Designing a minibinder against a Klebsiella pneumoniae carbohydrate kinase

A tryptophan sits on a helix of our target, a carbohydrate kinase family protein from Klebsiella pneumoniae. Nearby runs a largely hydrophobic strand, with which a 76-residue minibinder pairs its own first strand, flanked by two helices. Every structure and binding outcome here is a prediction, with no experiment behind it.

The target: MAILSIGFACFDQFFFLNEWPQENTKNFCHDFIESGGGPAANAAWLLGLWGEEVYYIGHLQQDLYGQRIIDEFAEAGVDTSQVVFSDDMITPLASVLVNRLTGSRTIITRKRLC

The starting binder: NDKVIIIVLIDGDDDEEDYKEYMELLRKALDKYSDYNIYVFIGNEDGGEVKVIGDDDTDVEFLSFLALIFFFRFFR

The predicted pose of the binder on its target:
């Protein structure tokens, strides 16, 4: 039985902070994690890891982040042969500042069209 | 007939152009799998709309996949 996951995919960068930064300061994170994201991409990735016949369907770029997303899908057994690639867009990027003391998340997003 | 599950997952931040894009991708998938019994979910973790295209009612296998997906909340 085939499962198609249609929707948004992006690349997420998580910066885990012990204290909230002030403007015009240099700050070091406690930990840094990055991976593909977006609800449809995450659902496809999870289904692939469970061993289902799953296809991710969406728009990606053949940039470095788009290739990272494709590689992560391949590792999870997700079929990406139906992905639509575009030359005039960039992979959406989210930089997520995680306050480790409060659990809050602040998200700075770069859209696929700038 | 064989079965296909289609899950269209919408982010709360998606605008009207994003939604149109997802619907065009869905339309192409429906055309490609027109010989299948198709089970479609459109929505997010808070709820959505289910549609069956073909001869059958909504089946337990389809509902089981939706439940598993929402249990894990789409995080990595």
């Amino acid at each position: 039985m085939a499962i198609l996951s249609i929707g948004f995919a992006c690349f997420d960068q998580f910066f885990f902070l012990n204290e909230w930064p002030q403007e015009n300061t240099k700050n070091f994170c406690h930990d840094f994690i990055e991976s593909g994201g977006g609800p449809a991409a995450n659902a496809a990735w999870l289904l692939g890891l469970w061993g289902e016949e799953v296809y991710y369907i969406g728009h990606l770029q053949q940039d470095l982040y788009g290739q990272r997303i494709i590689d992560e899908f391949a590792e999870a057994g997700v079929d990406t042969s139906q992905v639509v690639f575009s030359d005039d867009m960039i992979t959406p990027l989210a930089s997520v500042l995680v306050n480790r003391l409060t659990g809050s998340r602040t998200i700075i997003t770069r859209k696929r069209l700038c | 007939n064989d079965k296909v599950i289609i899950i269209v997952l919408i982010d709360g931040d998606d605008d009207e152009e994003d939604y149109k894009e997802y619907m065009e991708l869905l339309r192409k998938a429906l055309d490609k799998y027109s010989d299948y019994n198709i089970y479609v979910f459109i929505g997010n973790e808070d709820g959505g709309e289910v549609k069956v295209i073909g001869d059958d009612d909504t089946d337990v296998e389809f509902l089981s996949f939706l439940a598993l997906i929402f249990f894990f909340r789409f995080f990595r």

Each trial mutates the reference, the best binder so far, which is initially the starting design.

1. In the binder's first helix, E21 touches target H59 and forms a salt bridge with target R112, while L25 rests on target I6, I57, G58 and H59. Does E21P+L25V weaken the interaction? Yes, it is predicted to. The salt bridge goes, and valine reaches only I6 and I57. Proline may also disturb the helix, but we cannot separate the two mutations.

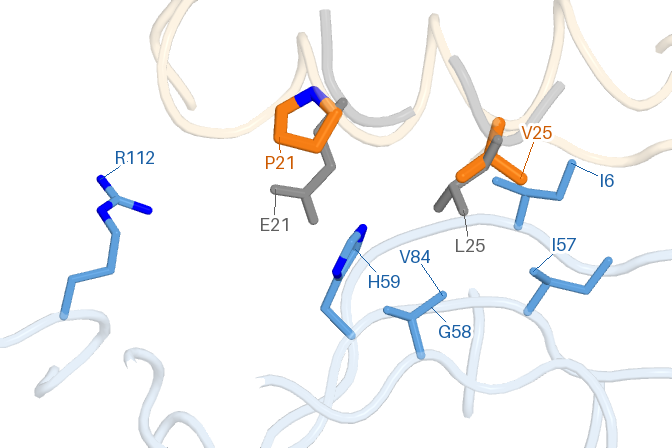
E21P+L25V near target H59 and R112, with old side chains gray, new ones orange and target residues blue. These views use one predicted model apiece and draw its polar contacts as dashes; the text counts only contacts that most of the models share.

2. Binder I6, on the strand, packs against target L4 and I6. Does the binder attach better after I6L? No, far less well in the model. Leucine only grazes L4 and loses target I6. The two side chains are the same size, so shape probably matters: isoleucine branches at its beta carbon, which suits a strand.

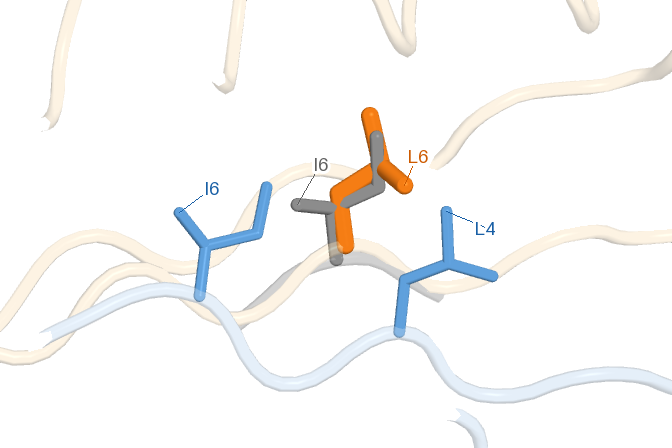
I6L beside target L4 and I6.

3. Binder I5 lies against target M1 and I3, its backbone hydrogen-bonded to target A2 and L4. What would you expect of I5D? Probably weaker binding. Aspartate keeps only the bond to A2, and the strand pairing slips. A charge is likely unwelcome among these nonpolar neighbors.

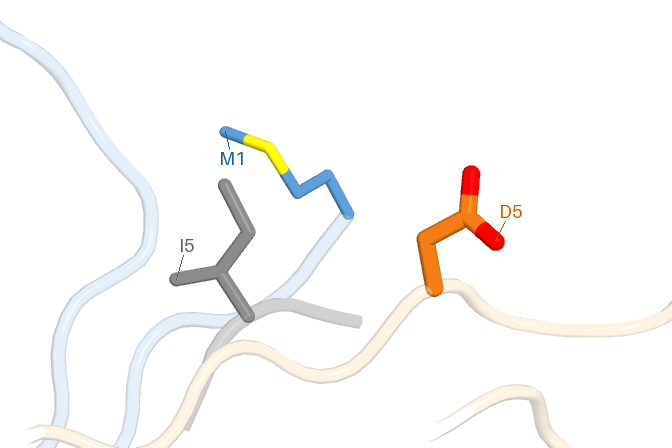
I5D near target M1, with the old binder laid onto the new pose.

4. Binder D11, in a loop, skims target P39, and L68, in the second helix, leans on the target's tryptophan, W50. Does D11W+L68V loosen the complex? Yes, the model says so. The added ring gains no real hold on P39, while valine hardly reaches W50, so packing seems to be lost without compensation.

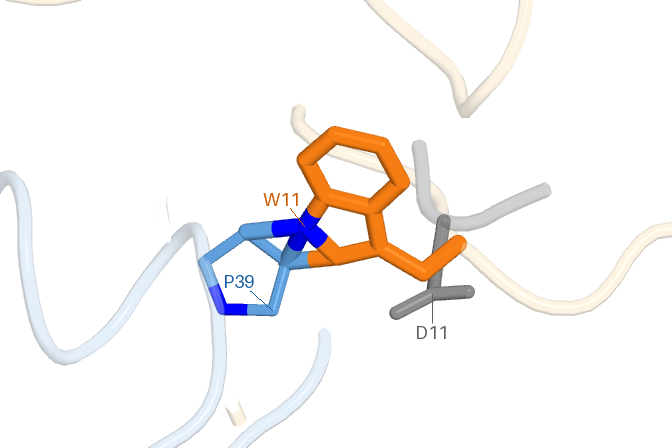
D11W beside target P39.

5. Binder F74, late in the second helix, has no steady partner. Does F74R improve attachment? No, it is modelled about as before. Arginine hydrogen-bonds to target N42 and the G36 backbone, touches target W45 and pairs with target E72. Binder R76 already makes these contacts in the starting design, which may explain why nothing is gained. We keep the reference.

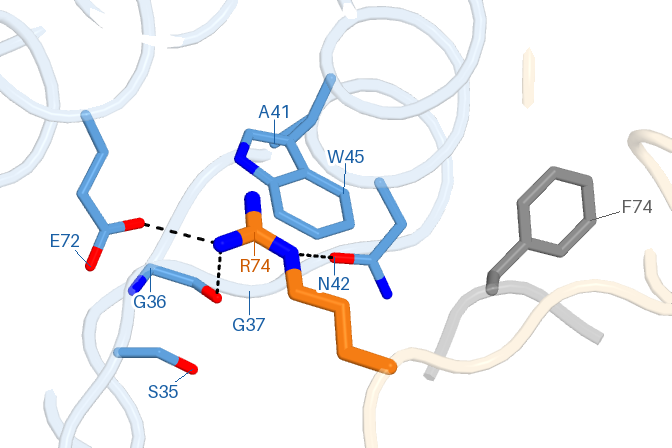
F74R near target G36, N42, W45 and E72, with the old binder laid onto the new pose.

6. Return to binder I6, against target L4 and I6. What might I6W do? It is expected to weaken binding greatly. Tryptophan takes over the contacts binder I5 had with target M1 through L4, so the strand has moved out of register. Presumably the ring cannot fit the original position.

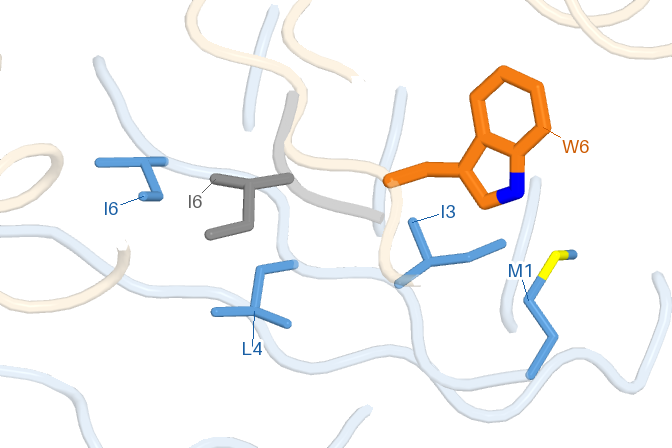
I6W with target M1, I3, L4 and I6.

7. Binder Y22, in the first helix, covers target loop residues G7 and F8, while F75, in the tail, has no lasting contact. Does Y22L+F75D weaken the interaction? No, the prediction is essentially unchanged, and the reference stays. Leucine still covers G7 and F8, suggesting that a nonpolar substitute can serve. Aspartate pairs with target R105, without net benefit.

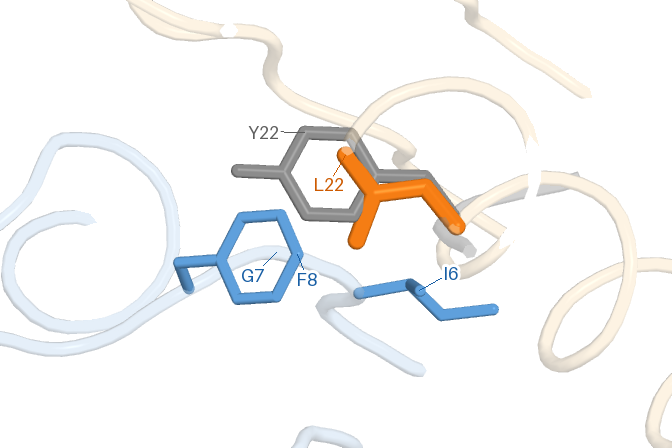
Y22L beside target I6, G7 and F8.

8. Binder D18 and E21, in the first helix, both form salt bridges with target R112, and E21 also touches target H59. Is attachment better after D18A+E21D? No, it is computed to be about the same, so neither is kept. Alanine gives up its bridge, but D21 holds both partners. One acid here may suffice.

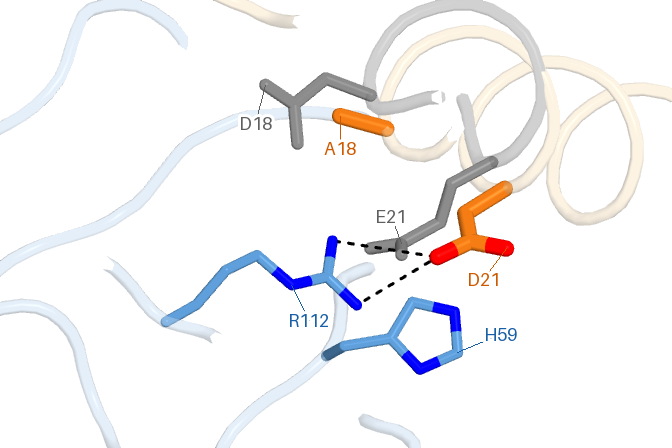
D18A+E21D near target H59 and R112.

9. Binder L26 reaches from the first helix to target I6. What should L26A do? Probably weaken binding. Alanine scarcely reaches I6, and binder V8 loses it too, suggesting that leucine supports a shared hydrophobic cluster.

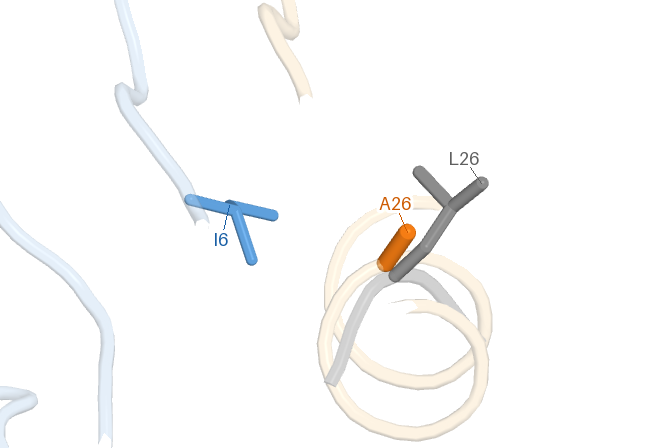
L26A beside target I6.

10. Binder I7 hydrogen-bonds through its backbone to target L4 and I6, and I69, in the second helix, contacts target A43 and L47. Does I7F+I69V weaken the interaction? No, it is predicted to tighten. F7 keeps the backbone bonds and adds packing on target I3. V69 loses steady contact, but binder F70 takes over A43 and L47, and binder L66 meets target W50. The ring may fill space better as the helix resettles, though neither mutation alone can be credited. This becomes the reference.

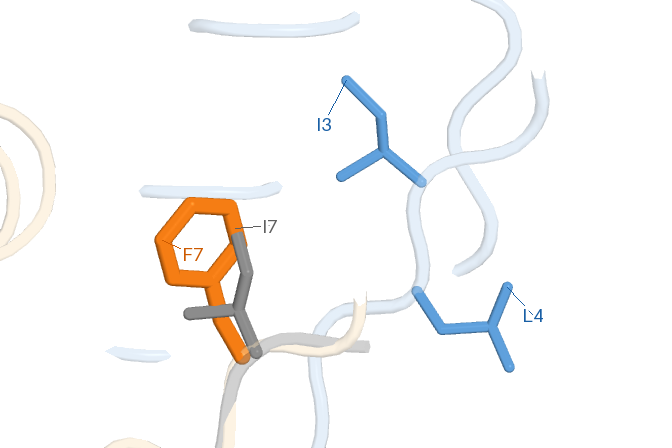
I7F beside target I3 and L4.

11. Binder L9, on the strand, bonds to the backbone of target I6 and touches target P39 and A40. Binder L26 touches that same I6. Does L9A+L26I help the binder attach? No, modelled attachment is far poorer. Both new residues keep their partners, so their contacts do not explain the size of the loss. Nearby packing may suffer, since binder V8 leaves target I6.

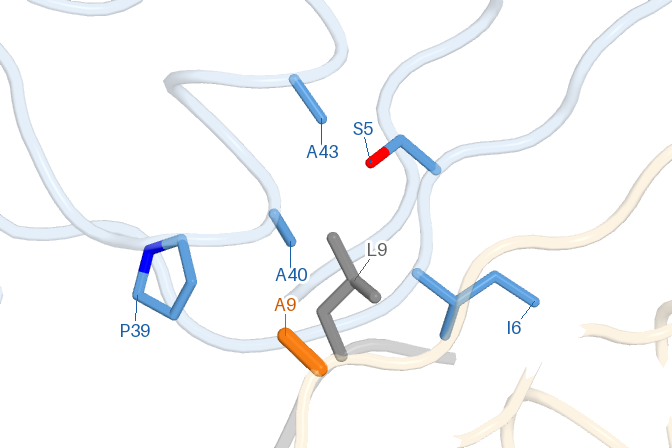
L9A among target I6, P39, A40 and A43.

12. Binder I6 still sits against target L4 and I6. What do you expect from I6V? Probably nothing, and the reference stands. Valine keeps both contacts. Set beside leucine and tryptophan, it suggests that this position wants a compact, beta-branched side chain.

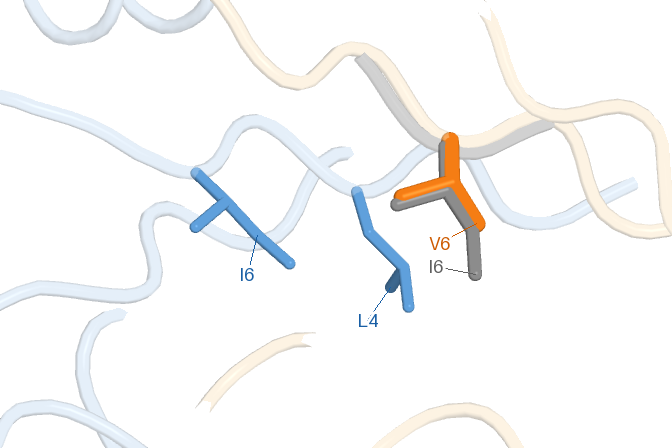
I6V beside target L4 and I6.

13. In the current reference, the binder's tail residue F75 rests on target F14 and F16. Does F75H weaken the interaction? No, the computed effect is negligible, and we keep phenylalanine. Histidine touches target I33 instead, so the tail seems adaptable and of little weight.

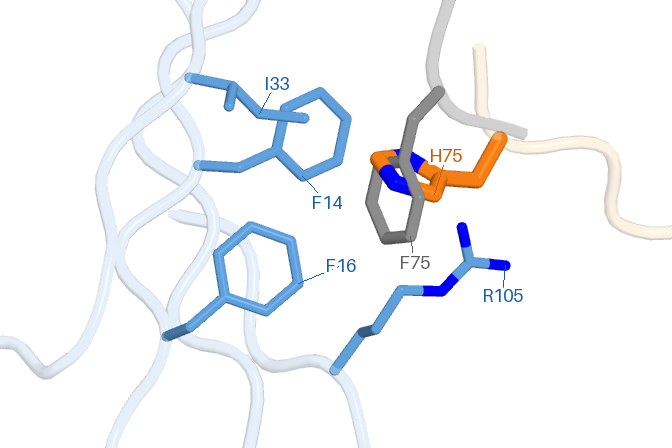
F75H near target F14, F16 and I33.

14. Binder Y22 covers target G7 and F8, and L25 spans target I6 and I57 through H59. Does the binder hold better after Y22D+L25I? No, far less well by prediction. Aspartate only brushes F8, and isoleucine retains just I6. Together they probably strip away much of the first helix's nonpolar grip.

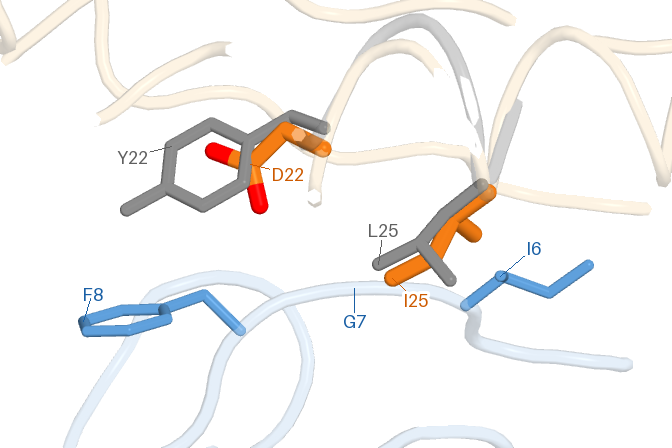
Y22D+L25I near target I6, G7 and F8, with the old binder laid onto the new pose.

15. Binder R73, in the second helix, forms a salt bridge with target D12. What would R73V do to binding? Probably strengthen it. Valine settles against target P39, N42 and A43, while binder F65 gains target M1 and I3 and binder F70 releases A43 and L47. A small nonpolar group apparently seats this helix better than the long, charged one. This becomes the reference.

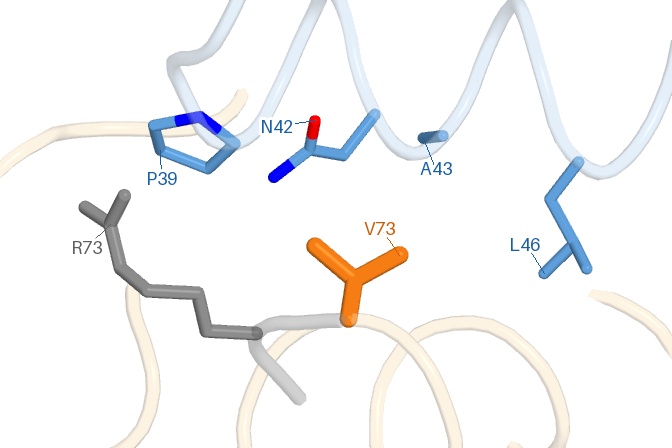
R73V near target P39, N42 and A43, with the old binder laid onto the new pose.

16. Binder Y22 now also hydrogen-bonds to the backbone of target F8, while packing on G7 and F8, and binder L68 lies on target W50. Does Y22K+L68Y weaken the interaction? Yes, in the model. Lysine keeps the packing but loses the bond. Y68 touches target L47 and W50, yet binder V73 leaves target P39 and N42. Either the charge or the added bulk could be responsible.

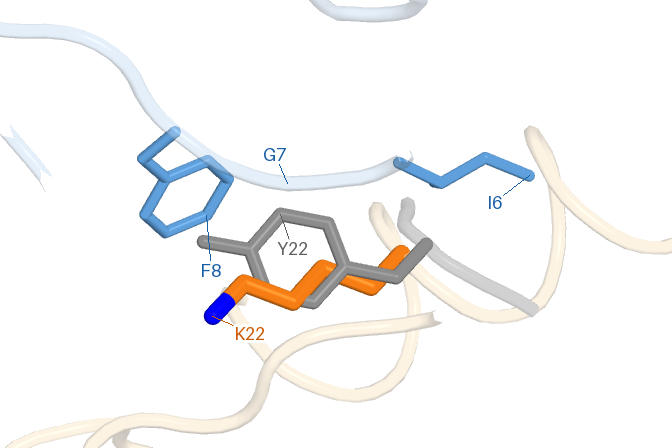
Y22K beside target I6, G7 and F8.

17. Binder V73 sits on target P39, N42 and A43, and binder F74 just grazes P39. Is attachment better after V73G+F74R? No, it is predicted to be worse. Glycine makes no steady contact, and arginine packs only on N42. F74R alone made little difference in an earlier reference, so losing valine is the likelier cause.

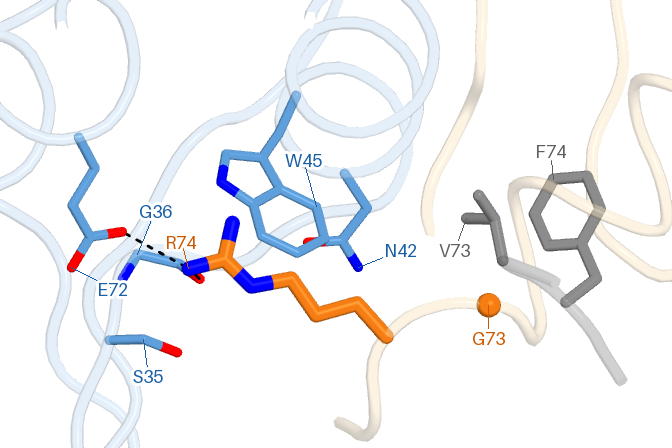
V73G+F74R near target G36, N42 and W45, with the old binder laid onto the new pose.

The best design comes from trial 15 and carries I7F+I69V+R73V. It is predicted to bind better than the start, with a confidently modelled interface.

Its sequence: NDKVIIFVLIDGDDDEEDYKEYMELLRKALDKYSDYNIYVFIGNEDGGEVKVIGDDDTDVEFLSFLALVFFFVFFR

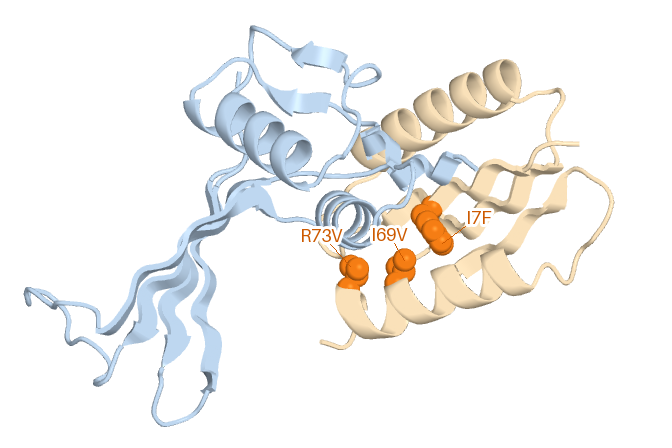
The final complex, with the target pale blue, the binder pale orange and side chains that differ from the start as orange spheres.

So what does this target want? The predictions favor a binder strand paired in register with target A2, L4 and I6. It needs a hydrophobic residue at binder position 5 and isoleucine or valine at 6, and it does well with phenylalanine at 7, tested only alongside valine at 69.

In the binder's first helix, they favor leucines at 25 and 26 against target I6, tyrosine or leucine at 22 over target G7 and F8, and an acid near target R112. In the second, they favor valine at 73 against target P39, N42 and A43, with L68 on target W50. Binder positions 74 and 75 appear tolerant, and extra salt bridges there bring no predicted gain.

The model argues against aspartate at binder position 5, leucine or tryptophan at 6, and alanine at 26. On the less certain evidence of paired mutations, also avoid alanine at 9, proline at 21, a charge at 22, beta-branching at 25 and glycine at 73.